Student: What is the target?

Tutor: MetN, the ATP-binding protein of a bacterial methionine importer, or possibly one domain of it. The site spans a helix from Q96 to Q107, a strand from K112 to Y118, and a loop around P35.

Student: The target reads: MSEVFSHPKTPLAQQFIQSTLHLDIPDDYQARLKPTALPDSVPMLRMEFTGHSVDAPLLSETARRFNVNNNIISAQMDYAGGVKFGIMLTEMHGTQEDTQAAIAWLQENHVKVEVLGYV

The starting nanobody, numbered sequentially along its chain, reads: QVQLQESGGGLVQPGGSLTLSCAASGYKFTIFNFGWFRQAPGKENEGVAAINYYGDRTTYADSVKGRFTISRDNAKDTVYLRMNSLKPEDTAIYYCASGLVFSRDPAAYDYWGQGTQVTVSS

Computed backbone of the complex, before any changes:
């Protein structure tokens, strides 16, 4: 287990992380989730942190750099093989421009970010 | 300013092949999923294929499975649709679109290209 996670860029390690960790979308969020942004809606994100991307400052840096606020809905974080990894469901408050810039920045810092829809 | 520009359309014989390209500019290519849509005269917009932001998931309309392949090149900010075994019913204007939610539903797409004509003449 831990040896697989110490090399998170390998296809095998990444597949094992995905098959081992999961977070369900809460029912009330699932009911509100839309495929298109509506007025006052915000993107709901699934973030996956690998051994190269787990850095506690990344979320706080998005707030400072891009004027966004992250509301953590659910998270599962663990430590194996000398690295931290995890999955997080968030909503990200900000303008469309700011949230898109923050998402791109997280990806540049090796966070896998999937937009699940808008809430 | 986000812009999508399709190219590679044209006239082709039944059974032939074409590859469409969609060049993206003015935004963060790697956060977007991409889709190819088509509209024939008098018909509704059909989601032909989609590829997610990471490039590891694709989905296709049943009418094109096994014949069309969507791909993306994040280094070139370009999305492709390789179309093989073309049929007259594939004749349409083909549009590239991008959005943050992975789907073949046009409602999920925020940015659209101008379209490129594909004509399969019998």
């Amino acid at each position: 287990m831990s040896e697989v996670f110490s090399h998170p860029k390998t296809p095998l390690a990444q597949q094992f992380i995905q098959s081992t960790l999961h977070l369900d979308i809460p029912d009330d969020y699932q009911a509100r989730l839309k495929p298109t942004a509506l007025p006052d809606s915000v993107p709901m994100l699934r973030m996956e942190f690998t051994g190269h991307s787990v850095d506690a400052p990344l979320l706080s840096e998005t707030a400072r750099r891009f004027n966004v606020n992250n509301n953590i809905i659910s998270a599962q974080m663990d430590y194996a093989g000398g690295v931290k990894f995890g999955i997080m469901l968030t909503e990200m408050h900000g303008t469309q421009e700011d949230t898109q810039a923050a998402i791109a920045w997280l990806q540049e810092n090796h966070v896998k970010v999937e937009v699940l829809g808008y809430v | 300013q986000v812009q999508l520009q399709e190219s590679g359309g044209g006239l082709v014989q039944p059974g032939g092949s074409l590859t469409l390209s969609c060049a993206a500019s003015g935004y963060k290519f790697t956060i977007f999923n991409f889709g190819w849509f088509r509209q024939a005269p008098g018909k509704e917009n059909e989601g032909v294929a989609a590829i997610n932001y990471y490039g590891d998931r694709t989905t296709y309309a049943d009418s094109v499975k096994g014949r069309f392949t969507i791909s993306r090149d994040n280094a070139k900010d370009t999305v492709y649709l390789r179309m093989n075994s073309l049929k007259p019913e594939d004749t349409a204007i083909y549009y590239c679109a991008s959005g943050l939610v992975f789907s073949r539903d046009p409602a999920a797409y925020d940015y659209w290209g101008q379209g490129t004509q594909v004509t399969v003449s019998s």

Tutor: Every structure and outcome here is computed, and none is measured.

Student: The first mutant is V101W, in the binder's CDR3. The valine rests against target P35 and Y118.

Tutor: It ranks far worse, and no reliable pose emerges. Tryptophan is probably too bulky for that space.

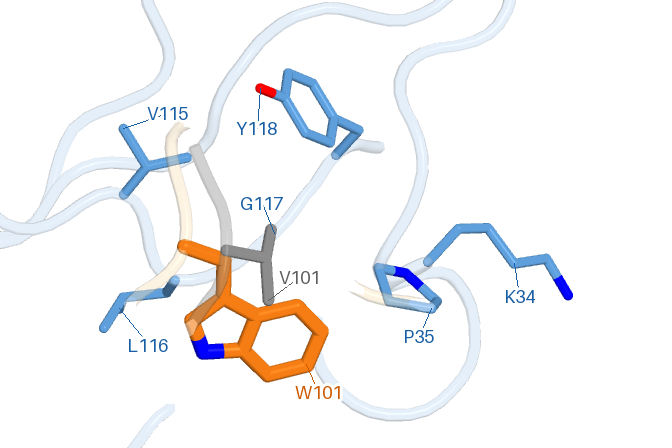
V101W near target P35 and Y118, with the old side chain gray, the new one orange and target residues blue. Dashes in these pictures mark polar contacts in a single prediction; the text follows the consensus of the predictions, so the two can differ.

Student: What about Y53K in CDR2? The tyrosine lies against target Q107, V113 and E114, and hydrogen-bonds to the V113 backbone.

Tutor: That is predicted to weaken binding, and the docking becomes uncertain. Lysine could pair with E114, but likely cannot replace the ring's flat surface and hydroxyl.

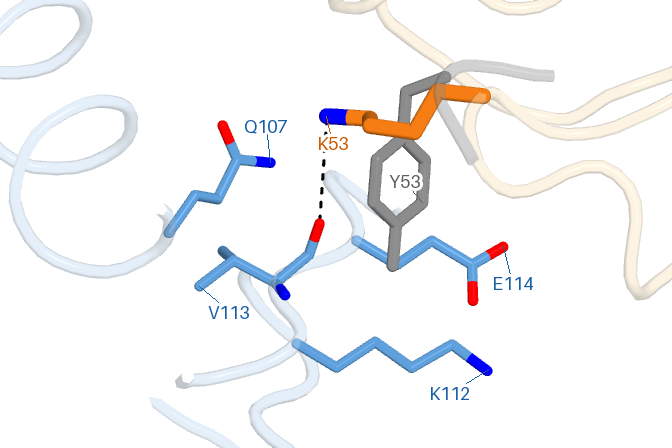
Y53K beside target Q107, V113 and E114.

Student: And A108P in CDR3, where alanine only grazes target P35?

Tutor: It ranks better and becomes the baseline. Proline settles against P35, while binder V101 loses that contact. The ring may add nonpolar surface and stiffen the loop.

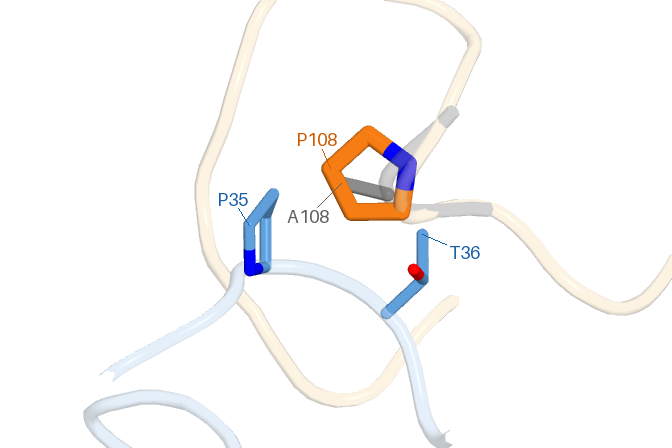
A108P beside target P35 and T36.

Student: Next, K28R in CDR1 comes with Y54D in CDR2. The lysine leans on target A101 and A104, the tyrosine on target K112.

Tutor: The pair is predicted to boost binding and carries forward. Arginine keeps both alanine contacts, aspartate only brushes K112, and binder Y53 loses E114. An acid near lysine may be favorable, but neither substitution can be credited alone.

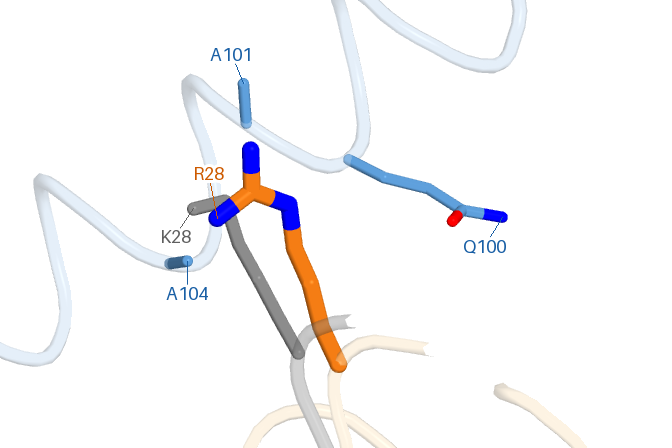
K28R near target Q100, A101 and A104.

Student: What does P108W do to the spot where proline meets target P35?

Tutor: The prediction is strongly deleterious. Tryptophan reaches target K34, P35 and G117, but binder Y53 loses its packing against V113. The larger ring may push the binder out of register.

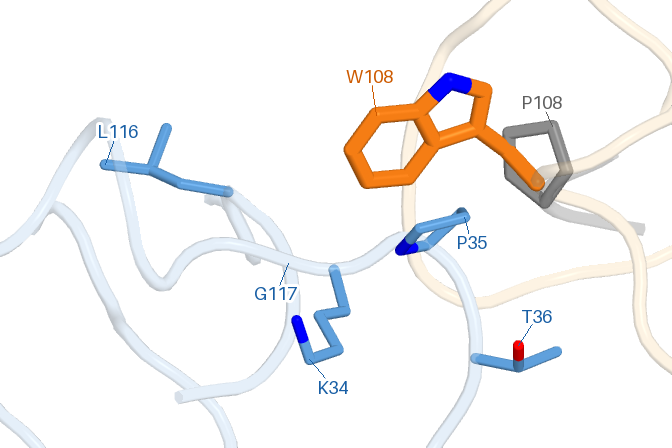
P108W near target K34, P35 and G117.

Student: Now take F34Q in CDR1, R57K in CDR2 and D110E in CDR3. Only the arginine has a steady contact, a salt bridge to target E114.

Tutor: Together they are predicted to be beneficial, giving a new baseline. K57 keeps the bridge, E110 skims target Q96, and Q34 makes no lasting contact. Binder I31 and F32 gain packing against target Q107 and Q100, respectively. CDR1 may sit better, though which substitution is responsible is unclear.

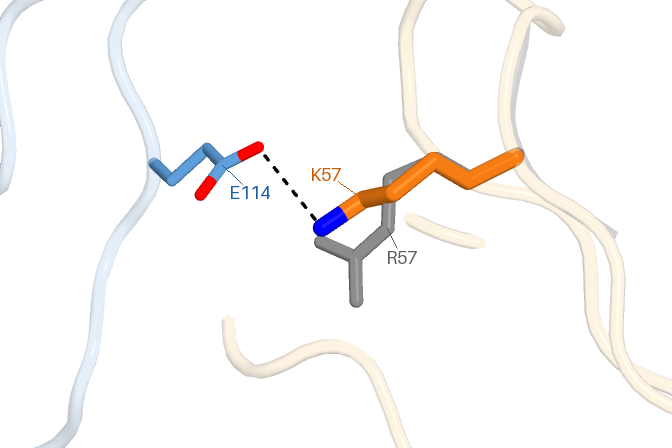
R57K beside target E114.

Student: How about R28P with F32L in CDR1? Both original residues touch target Q100, and the arginine also meets target A101.

Tutor: This mutant ranks far worse. Proline hardly reaches Q100, leucine has no steady partner, and binder I31 loses Q107. The shorter side chains, or proline's backbone constraint, plausibly loosen the hold on the helix.

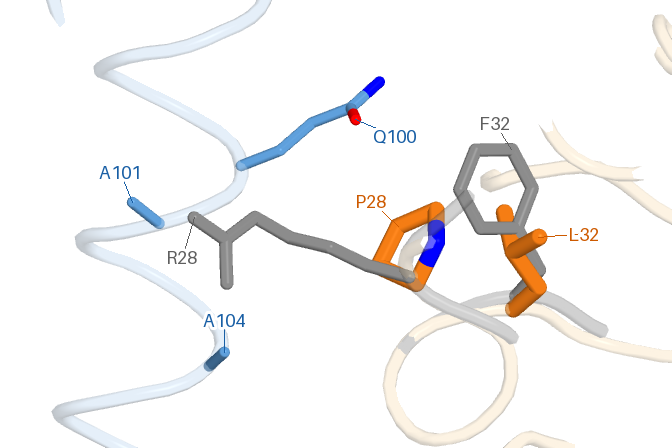
R28P and F32L near target Q100, A101 and A104.

Student: And F102Y, at a CDR3 residue that just brushes target V115?

Tutor: It is predicted to be neutral, so the baseline stays. Tyrosine's contact is equally faint, and its hydroxyl seems to find no partner.

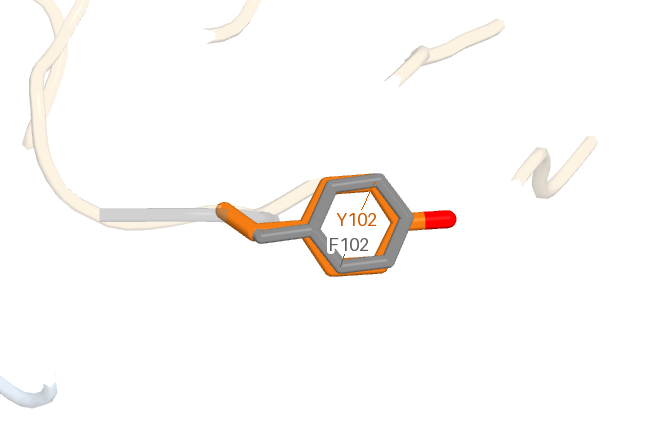
F102Y, with no target residue close enough to be drawn.

Student: Next is D54N with E110D. In the current baseline, D54 forms a salt bridge with target K112, and E110 grazes target Q96.

Tutor: The combination is predicted to diminish binding. Asparagine only skims K112, and the shorter D110 loses Q96. The missing charge pair is a likely cause, but it is not isolated.

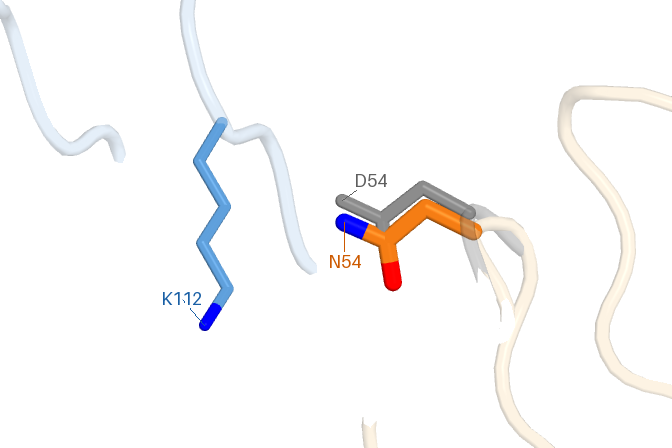
D54N beside target K112.

Student: What about F32N, D56N and V101L? F32 touches target Q100, D56 in CDR2 pairs with target K112, and V101 now rests against target V115 and L116.

Tutor: They rank much worse, with no dependable pose. A ring and a charge disappear while a strand contact grows bulkier, and any of these could be responsible.

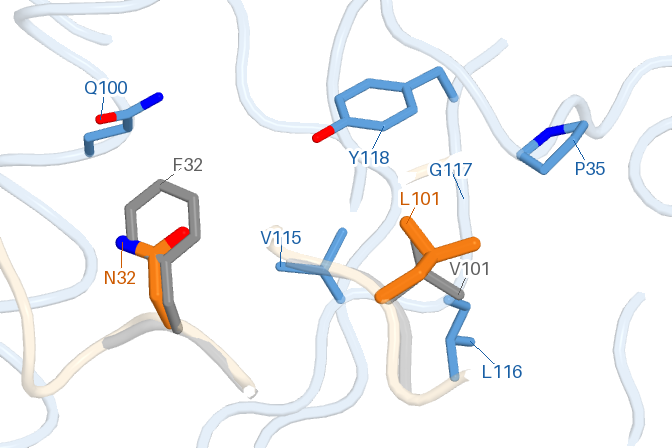
V101L and F32N near target Q100, V115 and L116.

Student: Consider R28H, I31Y and L100F. R28 meets target Q100 and A101. I31, in CDR1, nestles against target Q100, I103, A104 and Q107. L100, in CDR3, spans target Q100 and V115.

Tutor: Binding is predicted to weaken sharply, and the binder finds no settled placement. The new rings may crowd the helix, though their effects cannot be separated.

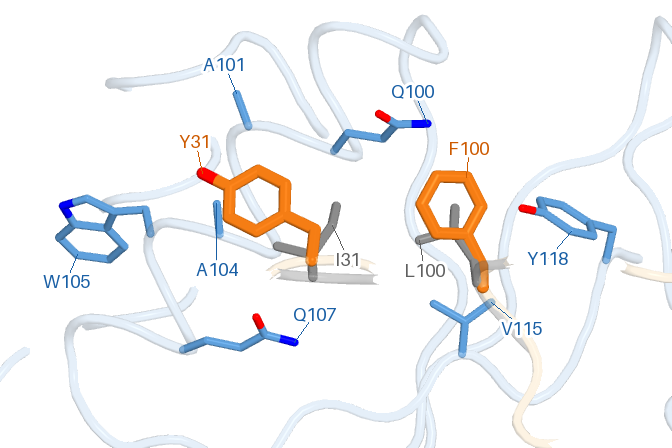
I31Y and L100F, overlaid on the earlier design's pose, near target Q100, A104, Q107 and V115.

Student: And K57R with L100H? The lysine bridges to target E114, and the leucine touches target Q100 and V115.

Tutor: That is predicted to be highly deleterious. Arginine keeps the bridge, and histidine keeps both contacts while adding a hydrogen bond to Q100. However, binder I31 loses Q107 and F32 loses Q100, so the new bond may come at the expense of CDR1 packing.

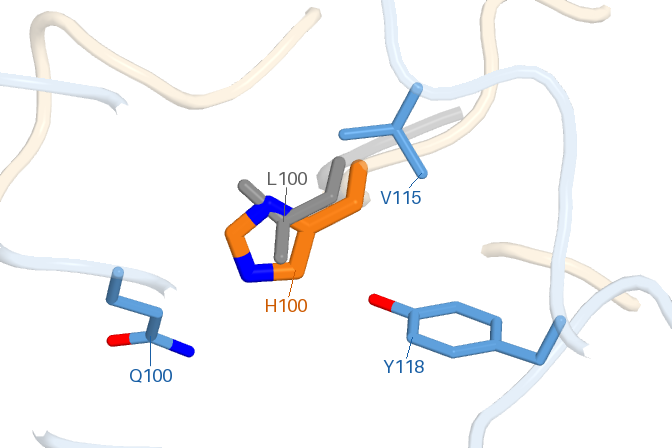
L100H near target Q100, V115 and Y118.

Student: What happens with I31F and A107H? I31 sits against the target helix, while binder A107, in CDR3, lightly touches target P35 and T36.

Tutor: The mutant ranks far below the baseline and lacks a trustworthy pose. As with I31Y, a ring may not fit at 31, but both mutants carry other substitutions.

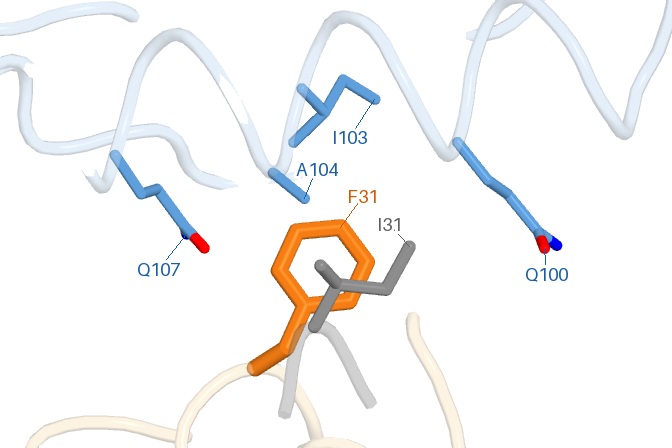
I31F near target Q100, I103, A104 and Q107.

Student: How about N52D in CDR2 with E110K? The old residues only graze target K112 and Q96, respectively.

Tutor: They are predicted to diminish binding greatly, leaving the pose unresolved. Such faint contacts don't explain it. Another acid near binder D54 and D56, or the charge reversal at 110, might disturb the loops.

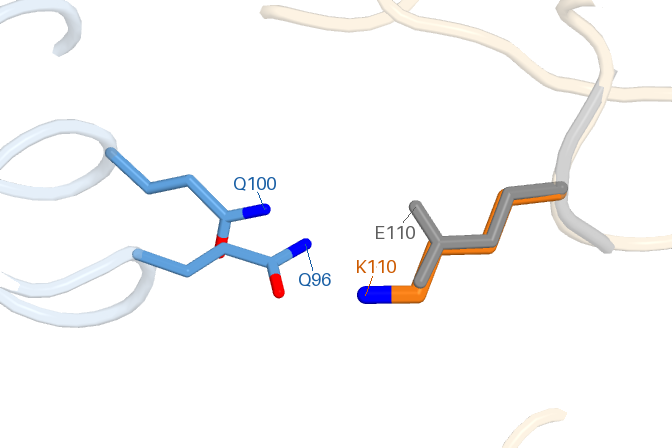
E110K near target Q96 and Q100.

Student: And R28K with P108K? The arginine touches target Q100 and A101, and the proline touches target P35.

Tutor: This ranks far worse. Both lysines keep those contacts, but binder V101 loses target L116. Since K28 was present when proline first helped, I suspect the loss of proline's rigidity, though that is not isolated here.

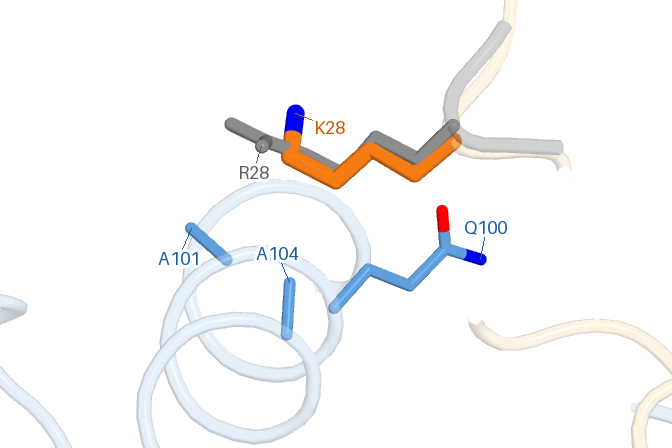
R28K near target Q100, A101 and A104.

Student: Which design is best overall?

Tutor: The one carrying K28R, F34Q, Y54D, R57K, A108P and D110E. It ranks far better than the start, and its predicted interface is confident: QVQLQESGGGLVQPGGSLTLSCAASGYRFTIFNQGWFRQAPGKENEGVAAINYDGDKTTYADSVKGRFTISRDNAKDTVYLRMNSLKPEDTAIYYCASGLVFSRDPAPYEYWGQGTQVTVSS

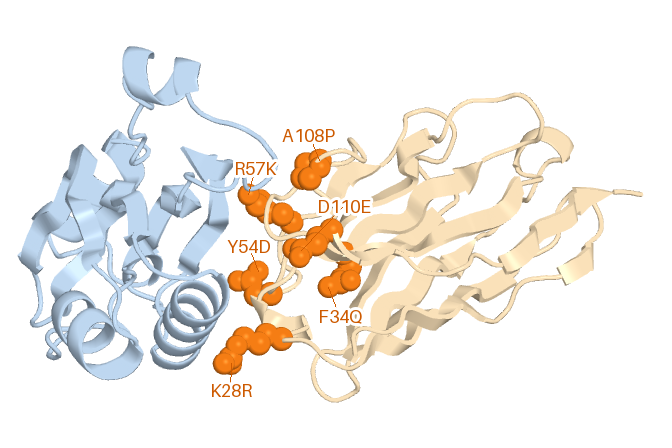
The final complex, with the target pale blue, the binder pale orange and side chains differing from the start as orange spheres.

Student: So what does this target want from a binder?

Tutor: The predictions favor close packing flanked by complementary charges. Against the target helix, they favor binder R28, branched I31 and aromatic F32. Along the strand, Y53 supplies a ring and a hydrogen bond to the target V113 backbone, acidic D54 and D56 pair with target K112, and basic K57 pairs with target E114. In CDR3, aliphatic L100 and V101 cover target V115 and L116, while compact P108 meets target P35.

They disfavor tryptophan at binder 101 or 108 and lysine at 53. With less certainty, because the substitutions come in combination, avoid rings at 31 or 100, smaller residues at 32, and neutralizing the acids facing K112.